# Editing a minibinder against a heavy-metal-associated domain-containing protein

The target was a heavy-metal-associated domain-containing protein from a Peptococcaceae bacterium.

Target sequence: MSWYFQNKNQIDSALLIITNMSTKEDFLKIKNEFMSVEGIKDVKYYPSKRIQVLYDNGKITLQHLTMILDKTGYKYVKRACRNCMK

Starting minibinder sequence: SEEEDENETVSEAAFSAAFYIDVGHEAKSEEERREARRRVRRALRVLERKGKLRRFLELVGGLDSAEELLRRIERGDAGELAANATAAVERVEN

Here is the predicted structure of the unmutated complex.
């Protein structure tokens, strides 16, 4: 579904550094936890233990993202800078 | 092939390789680096079985061999390769 015109919905992204994500299975566990939540569209891996979470900002706040991650028990440093990925 | 348990897709193997190249580059202990190298080797073997190893090495950095990549990881000299490998995941099947 196009993100432009769905209920003022805008697909936004957040960059998170997961400091103790050391295996592919760690990433998959984190991704699965996020993907189980309505409003999360995707979770992408980037080098240096980064993940990018794509979400519907009409349903999900940055605070909600950290609450989801806190439940996993993984350690993280939040960076909410999409331009830092260019 | 009838080996479904060993039947990782090219995409999955490429992602495993890219992930552990990055883990190896950023490893803070020798044990972590050694484990990352082992996981990369395993993933490269899958790519080789599926005929994509040379393509992957080319995309990662024009490397001559899996051994060269593994040596870079052992030395902690793989940062640009990690970024290239992550980008290669989507291209290696094509």
């Amino acid at each position: 579904m196009s993100w432009y015109f769905q209920n003022k919905n805008q697909i936004d992204s957040a960059l998170l550094i997961i400091t103790n994500m050391s295996t592919k299975e760690d990433f998959l566990k984190i991704k699965n936890e996020f993907m189980s939540v309505e409003g999360i569209k995707d979770v992408k891996y980037y080098p240096s233990k980064r993940i990018q979470v794509l979400y519907d900002n009409g349903k999900i706040t940055l605070q909600h993202l950290t609450m989801i991650l806190d439940k996993t028990g993984y350690k993280y440093v939040k960076r909410a800078c999409r331009n830092c990925m260019k | 092939s009838e080996e479904e348990d060993e039947n990782e897709t090219v995409s999955e193997a490429a992602f495993s390789a890219a992930f552990y190249i990055d883990v190896g580059h950023e490893a803070k202990s020798e044990e972590e680096r050694r484990e990352a190298r082992r996981r990369v080797r395993r993933a490269l073997r899958v790519l080789e079985r599926k005929g994509k190893l040379r393509r992957f090495l080319e995309l990662v950095g024009g490397l001559d061999s899996a051994e060269e990549l593994l040596r870079r990881i052992e030395r902690g000299d793989a940062g640009e390769l990690a970024a290239n490998a992550t980008a290669a995941v989507e291209r290696v099947e094509n």

All structures and outcomes described here were computed predictions, not measurements.

## Helix 6 and the target's Pro47

The first candidate carried A83E, and its predicted binding outperformed that of the starting design. Ala83, on the binder's helix 6, had only grazed the target's Pro47, whereas glutamate packed against it. Glutamate has two methylene groups ahead of its charge, and these probably supplied the reach to meet the nonpolar proline ring. This candidate became the current lead.

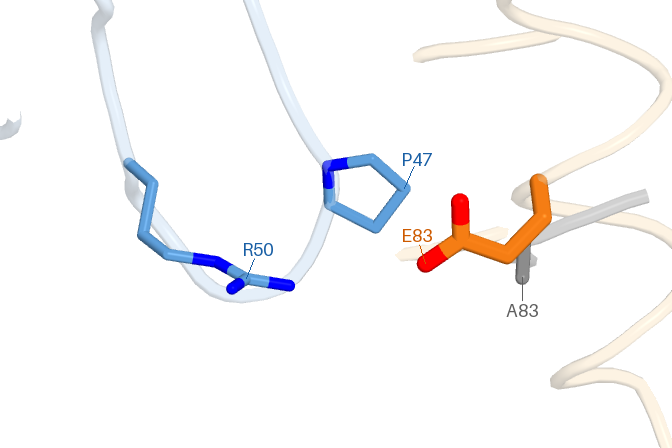
The A83E edit beside the target's Pro47 and Arg50, with the old side chain in gray, the new one in orange and target residues in blue. Each close-up shows one of several predicted models, with close polar atoms joined by dashes; some don't hold up in repeat predictions, and the text doesn't count them.

The next edit was A82M, and its predicted effect on affinity was strongly detrimental. The binder's Ala82 already rested against the target's Pro47, and methionine did the same, so the contacts alone did not explain the loss. I suspected that the space suited a methyl group and little more. Ala82 stayed.

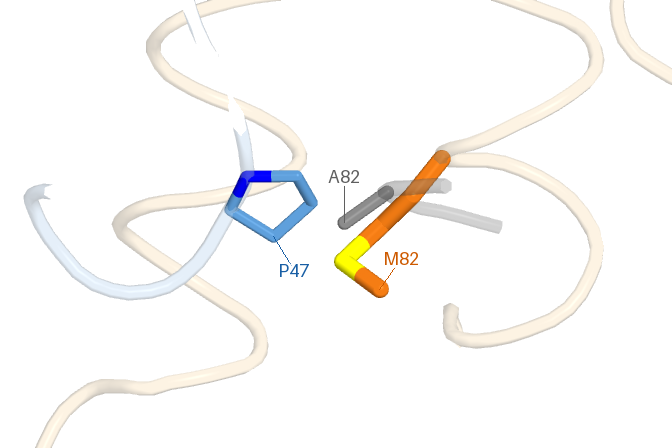
The A82M edit beside the target's Pro47.

## Along the faces of helices 2 and 6

Compared with the current lead, the binder carrying S16Y showed a large loss of predicted affinity. Ser16, on the binder's helix 2, had made a hydrogen bond to the target's Lys24, and with tyrosine there the binder could not be placed reliably on the target. Tyrosine also has a hydroxyl, but carries it beyond a bulky ring, probably too far out to stand in for serine's. The edit was dropped.

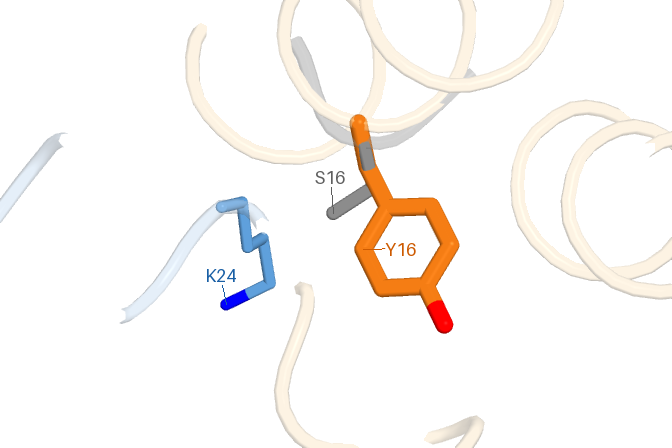
The S16Y edit beside the target's Lys24.

If I had to sum up the prediction for A82E, it would be far worse. Glutamate at this helix 6 position still lay against the target's Pro47, but a turn away the binder's Thr86 lost its packing against the target's Tyr45. That suggested a larger side chain could keep its own contact while disturbing how the helix sat. The current lead was unchanged.

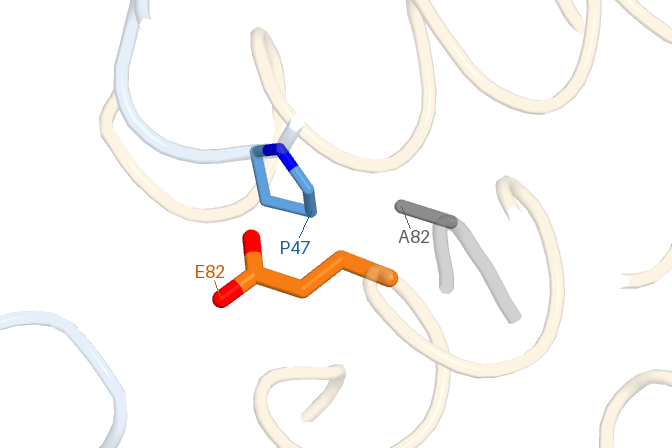
The A82E edit with the target's Pro47.

In terms of predicted binding, E12K made the binder far inferior to the current lead. Glu12, on the binder's helix 2, had no consistent partner on the target, yet the lysine candidate gave no dependable model of the complex. No lost contact accounted for this. Reversing the charge may have made this end of the helix less welcoming to the target's Lys24, but that was only a guess. Glu12 was kept.

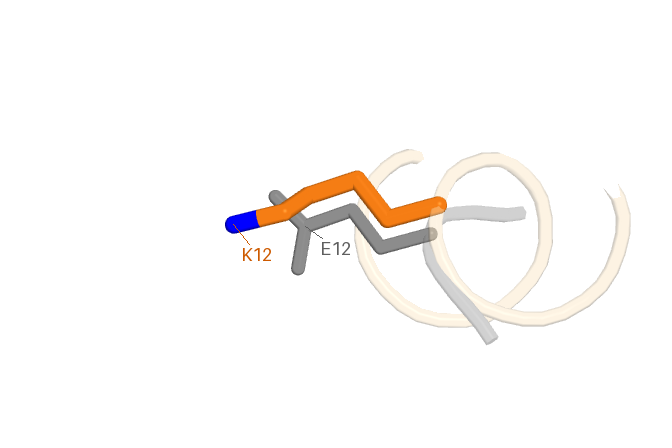
The E12K edit, with no target residue close enough to be drawn.

Candidate T86M, modelled against the target, gave a loss in affinity. Thr86, on the binder's helix 6, had packed against both Tyr45 and Pro47 of the target, and methionine held on to Tyr45 alone. Threonine branches right next to the backbone, and that compact shape probably fitted against both rings better than a long, flexible chain did. The edit was not carried forward.

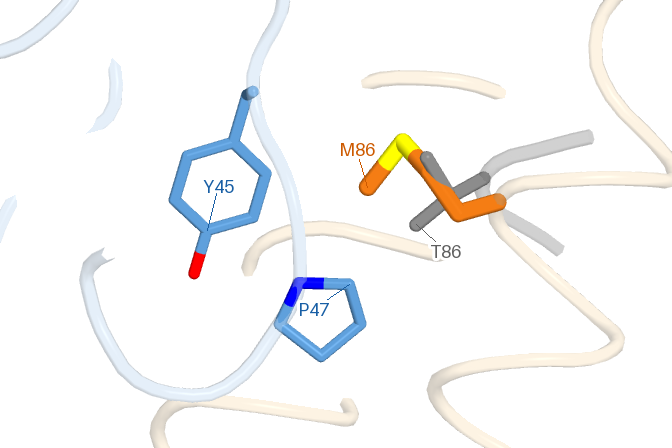
The T86M edit beside the target's Tyr45 and Pro47.

## Around the target's Ser48 and Lys24

The D22S+E26D candidate outperformed the current lead in predicted binding. Both edits shortened side chains on the binder's helix 2. Ser22 gave up the hydrogen bond that Asp22 had made to the target's Tyr45, but kept the packing against Pro47 and the hydrogen bond to the Ser48 backbone. Asp26 still hydrogen-bonded to the target's Ser48, though it no longer packed against it as Glu26 had.

No new contact explained the gain. Shorter polar groups may have bonded to this target loop with less crowding, and removing the charge at binder position 22 may have made it easier to bury. Neither edit was tried alone, so neither could take the credit. Both joined A83E in the current lead.

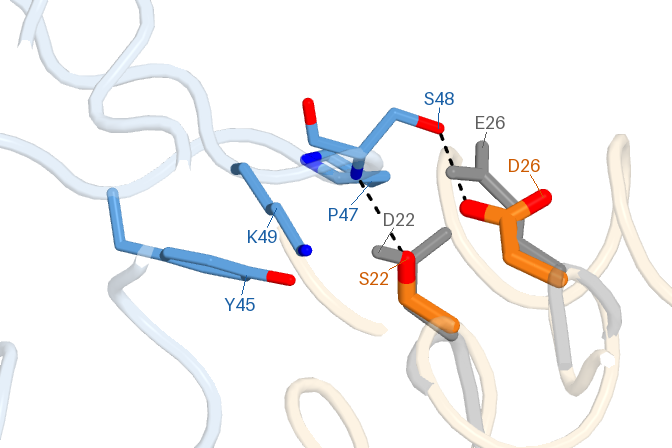
The D22S+E26D edits with the target's Tyr45, Pro47, Ser48 and Lys49.

For E8K+E90S, the computed effect on affinity was severely detrimental. Glu8, in a binder loop, had formed a salt bridge with the target's Lys24, while Glu90 on helix 6 had only brushed the target's Lys44. With both changed, no trustworthy bound arrangement emerged. Placing lysine opposite lysine seemed the likelier cause, since it would turn attraction into repulsion, but the edits were not separated. Both were discarded.

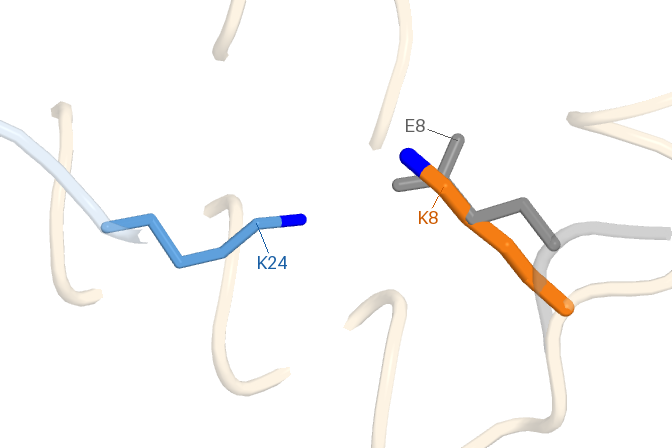
The E8K edit beside the target's Lys24.

Relative to the current lead, the binder carrying S22M showed a steep fall in predicted affinity. Its Ser22 had sat against the target's Pro47 and hydrogen-bonded to the backbone of Ser48, and with methionine the binder's position became uncertain. A methionine side chain cannot replace that hydroxyl, and it was probably too large for so close an approach to the loop. Ser22 remained.

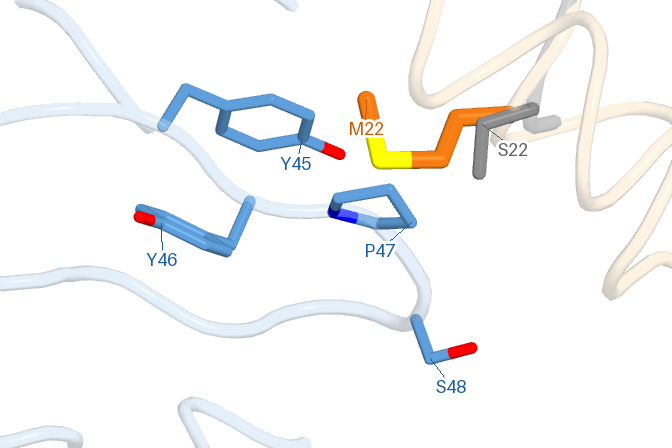
The S22M edit with the target's Tyr45, Tyr46, Pro47 and Ser48.

## The surface around the target's Tyr45 and Pro47

In a word, the prediction for E83Q+T86V was neutral. In the current lead, the binder's Glu83 packed against the target's Pro47 and by now also formed a salt bridge with its Arg50. Uncharged Gln83 lost the bridge and only skimmed the proline, while Val86 kept threonine's contacts with the target's Tyr45 and Pro47. Either both edits mattered little or one offset the other, and this candidate alone could not tell me which. The pair was not adopted.

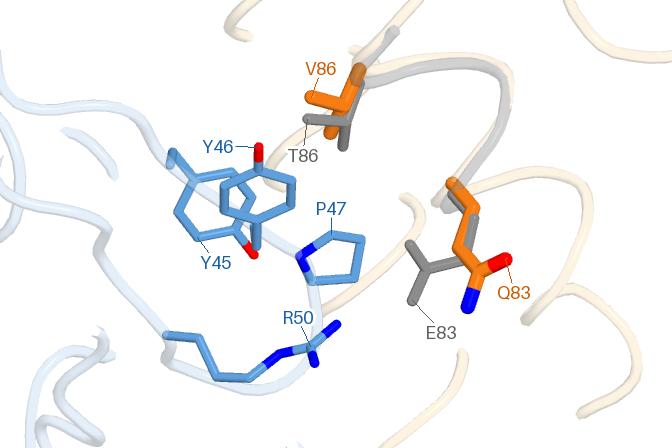
The E83Q+T86V edits with the target's Tyr45, Tyr46, Pro47 and Arg50.

As a partner for the target, the binder with F19I+E90M was predicted to be far inferior to the current lead. Phe19, on the binder's helix 2, had lain across the target's Met21, Ser22, Thr23, Lys24 and Tyr45, whereas the binder's Glu90 hardly reached the target's Lys44. The edited binder had no well-defined placement. Isoleucine is hydrophobic but lacks a broad, flat ring, so I suspected F19I, although the paired edit left that unproven. Neither was kept.

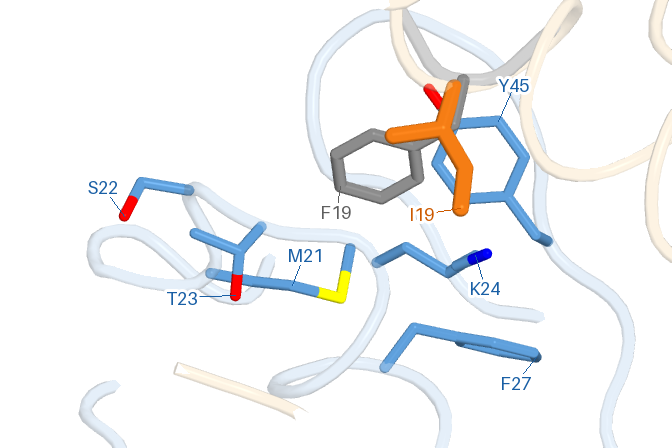
The F19I edit, laid onto the earlier design's pose, with the target's Met21, Ser22, Thr23, Lys24, Phe27 and Tyr45.

Candidate E83D, assessed against the target, came out with a large loss in predicted affinity. Aspartate kept the negative charge but was one methylene shorter. It made no salt bridge to the target's Arg50 and scarcely met Pro47, and the binder's Thr86 also came away from the target's Tyr45. Charge alone was apparently not enough without the length to deliver it, and Glu83 stayed.

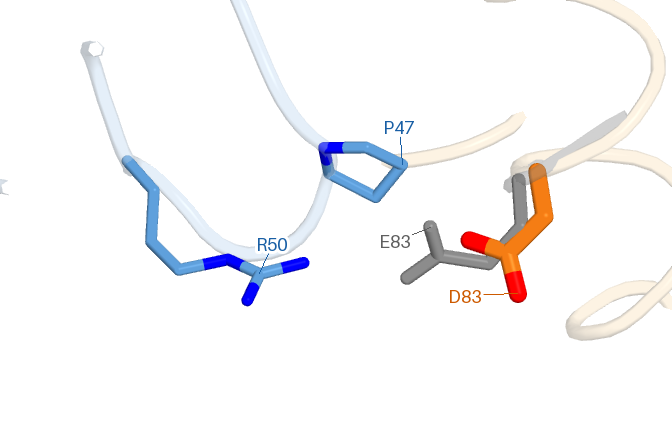
The E83D edit beside the target's Pro47 and Arg50.

The A82N candidate's modelled binding fell far short of the current lead's. Asparagine still packed against the target's Pro47, but the binder's Glu83 lost its own packing there, and its Thr86 lost that with the target's Tyr45. As with A82E, the disturbance appeared in neighbouring residues, consistent with extra bulk shifting helix 6. The edit was set aside.

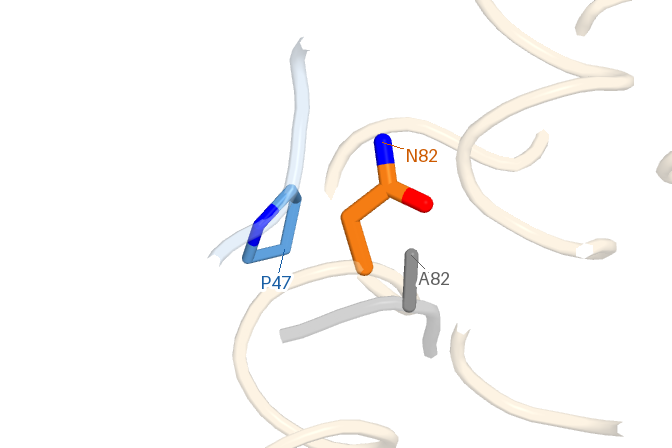
The A82N edit beside the target's Pro47.

The expected effect of F19T on affinity was heavily detrimental. A small polar side chain replaced the binder's ring that had spanned from the target's Met21–Lys24 stretch to Tyr45, and the complex could no longer be modelled with confidence. This time position 19 changed alone, which strengthened the inference that the interface depended on the broad surface of phenylalanine. Phe19 was retained.

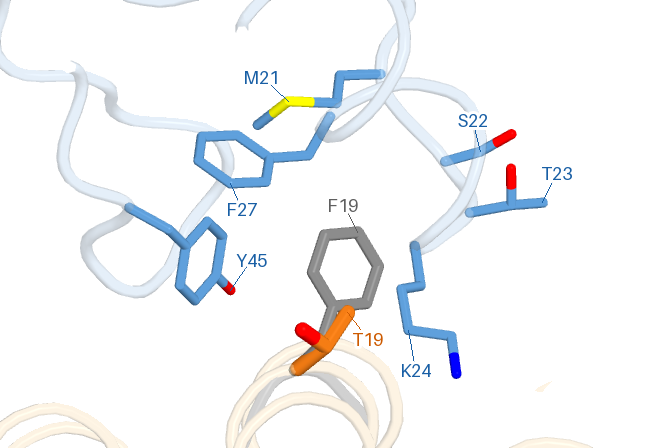
The F19T edit, laid onto the earlier design's pose, with the target's Met21, Ser22, Thr23, Lys24, Phe27 and Tyr45.

## Helix 6 against the target's Lys44–Arg50 stretch

Set against the current lead, the binder carrying A82G showed a large drop in computed affinity. Without its methyl group, binder position 82 made only glancing contact with the target's Pro47, and Thr86 again lost its packing against the target's Tyr45. Glycine also tends to destabilize helices, which may have contributed. Since larger residues had fared badly too, alanine appeared to be the size that fitted, and it stayed.

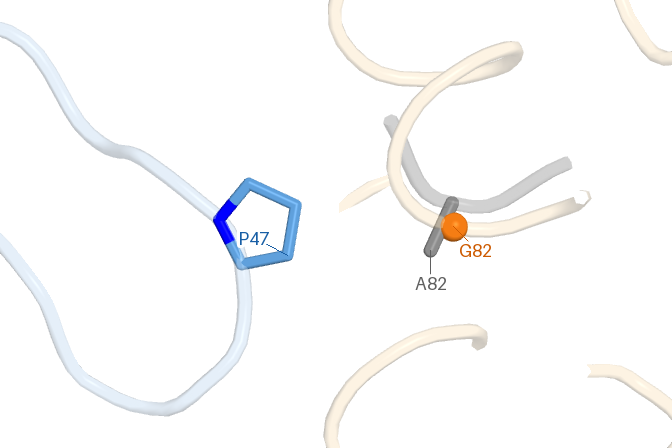
The A82G edit with the target's Pro47.

My one-word summary of the prediction for E90L would be neutral. The binder's Glu90 had been at the fringe of the interface, just reaching the target's Lys44, and leucine made no persistent contact at all. That marginal interaction seemed to contribute little, which supported, without proving, my suspicion that E8K and F19I had driven the losses in their pairs. The current lead kept Glu90.

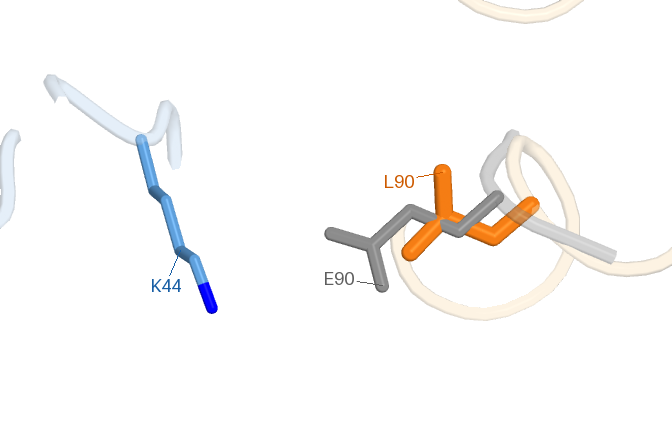
The E90L edit near the target's Lys44.

For binding the target, E83S was predicted to leave the binder much inferior to the current lead. Serine lost the salt bridge to the target's Arg50 and kept only a faint contact with Pro47. It offered neither the reach nor the charge of glutamate, so a polar side chain as such did not seem to be enough. The edit was dropped.

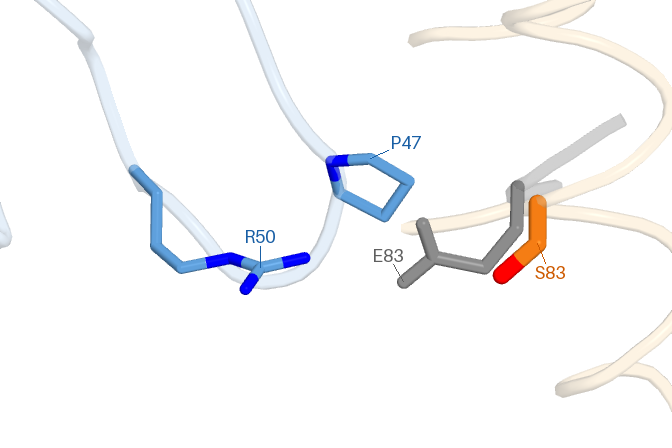
The E83S edit beside the target's Pro47 and Arg50.

Candidate T86V, modelled against the target, gave a gain in affinity. The binder's Val86 packed against the target's Tyr45 and Pro47, just as threonine had. Valine has nearly the same branched shape, with a methyl in place of the hydroxyl, so the gain probably came from presenting a less polar surface to the same rings. In hindsight, E83Q had likely cancelled this benefit when the two were paired. T86V was carried forward.

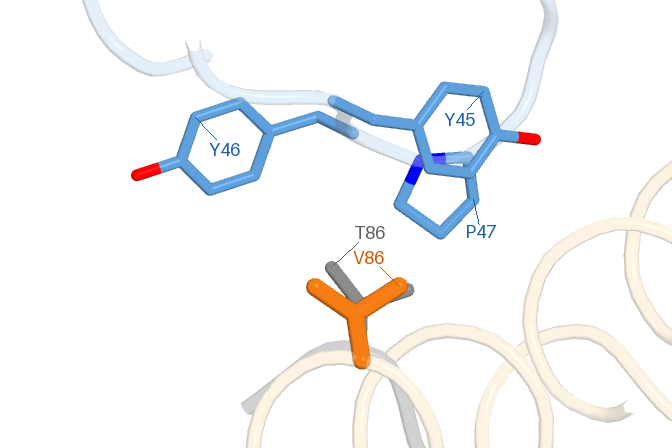
The T86V edit with the target's Tyr45, Tyr46 and Pro47.

## The interface as a whole

The best design overall carried D22S+E26D+A83E+T86V. Its predicted binding was far better than that of the starting design, and its interface was modelled with confidence.

Final minibinder sequence: SEEEDENETVSEAAFSAAFYISVGHDAKSEEERREARRRVRRALRVLERKGKLRRFLELVGGLDSAEELLRRIERGDAGELAENAVAAVERVEN

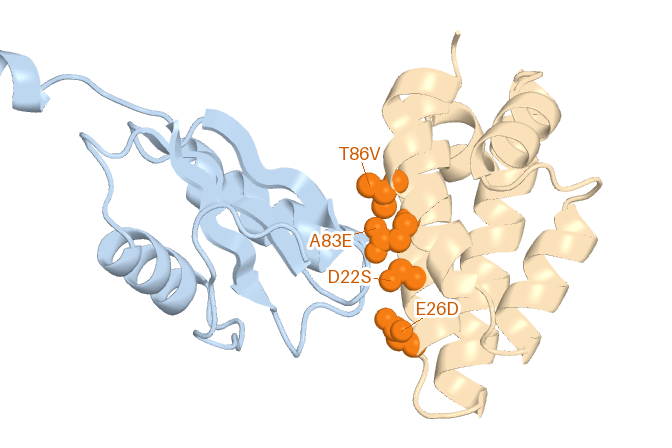
The whole final complex, with the target in pale blue, the binder in pale orange and the side chains that differ from the start as orange spheres.

Around the target's Lys24 and Tyr45, the predictions favored aromatic packing supported by polar contacts. The binder's Phe19 reached both residues and appeared to need its ring. Beside it, Phe15 packed against the target's Lys24, Phe27 and Tyr45, and Tyr20 lay against the target's Thr23 and Lys24 and hydrogen-bonded to the latter's backbone, although neither binder residue was ever edited. The target's Lys24 also took a hydrogen bond from the binder's small Ser16 and a salt bridge from its acidic Glu8.

Around the target's Pro47–Ser48 loop, the predictions favored closely matched side-chain sizes. On the binder's helix 2, that meant the short polar pair Ser22 and Asp26, hydrogen-bonding to Ser48. On helix 6, it meant alanine at position 82 against Pro47, glutamate at 83 to reach both Pro47 and the target's Arg50, and a compact, nonpolar valine at 86 against Tyr45 and Pro47. Binder position 90 tolerated leucine and seemed to matter little.

The binder changes that the predictions argued against were bulk at positions 16 and 22, loss of the ring at 19, anything larger or smaller than alanine at 82, a shorter side chain at 83, a long one at 86, and a positive charge at 12 and probably at 8.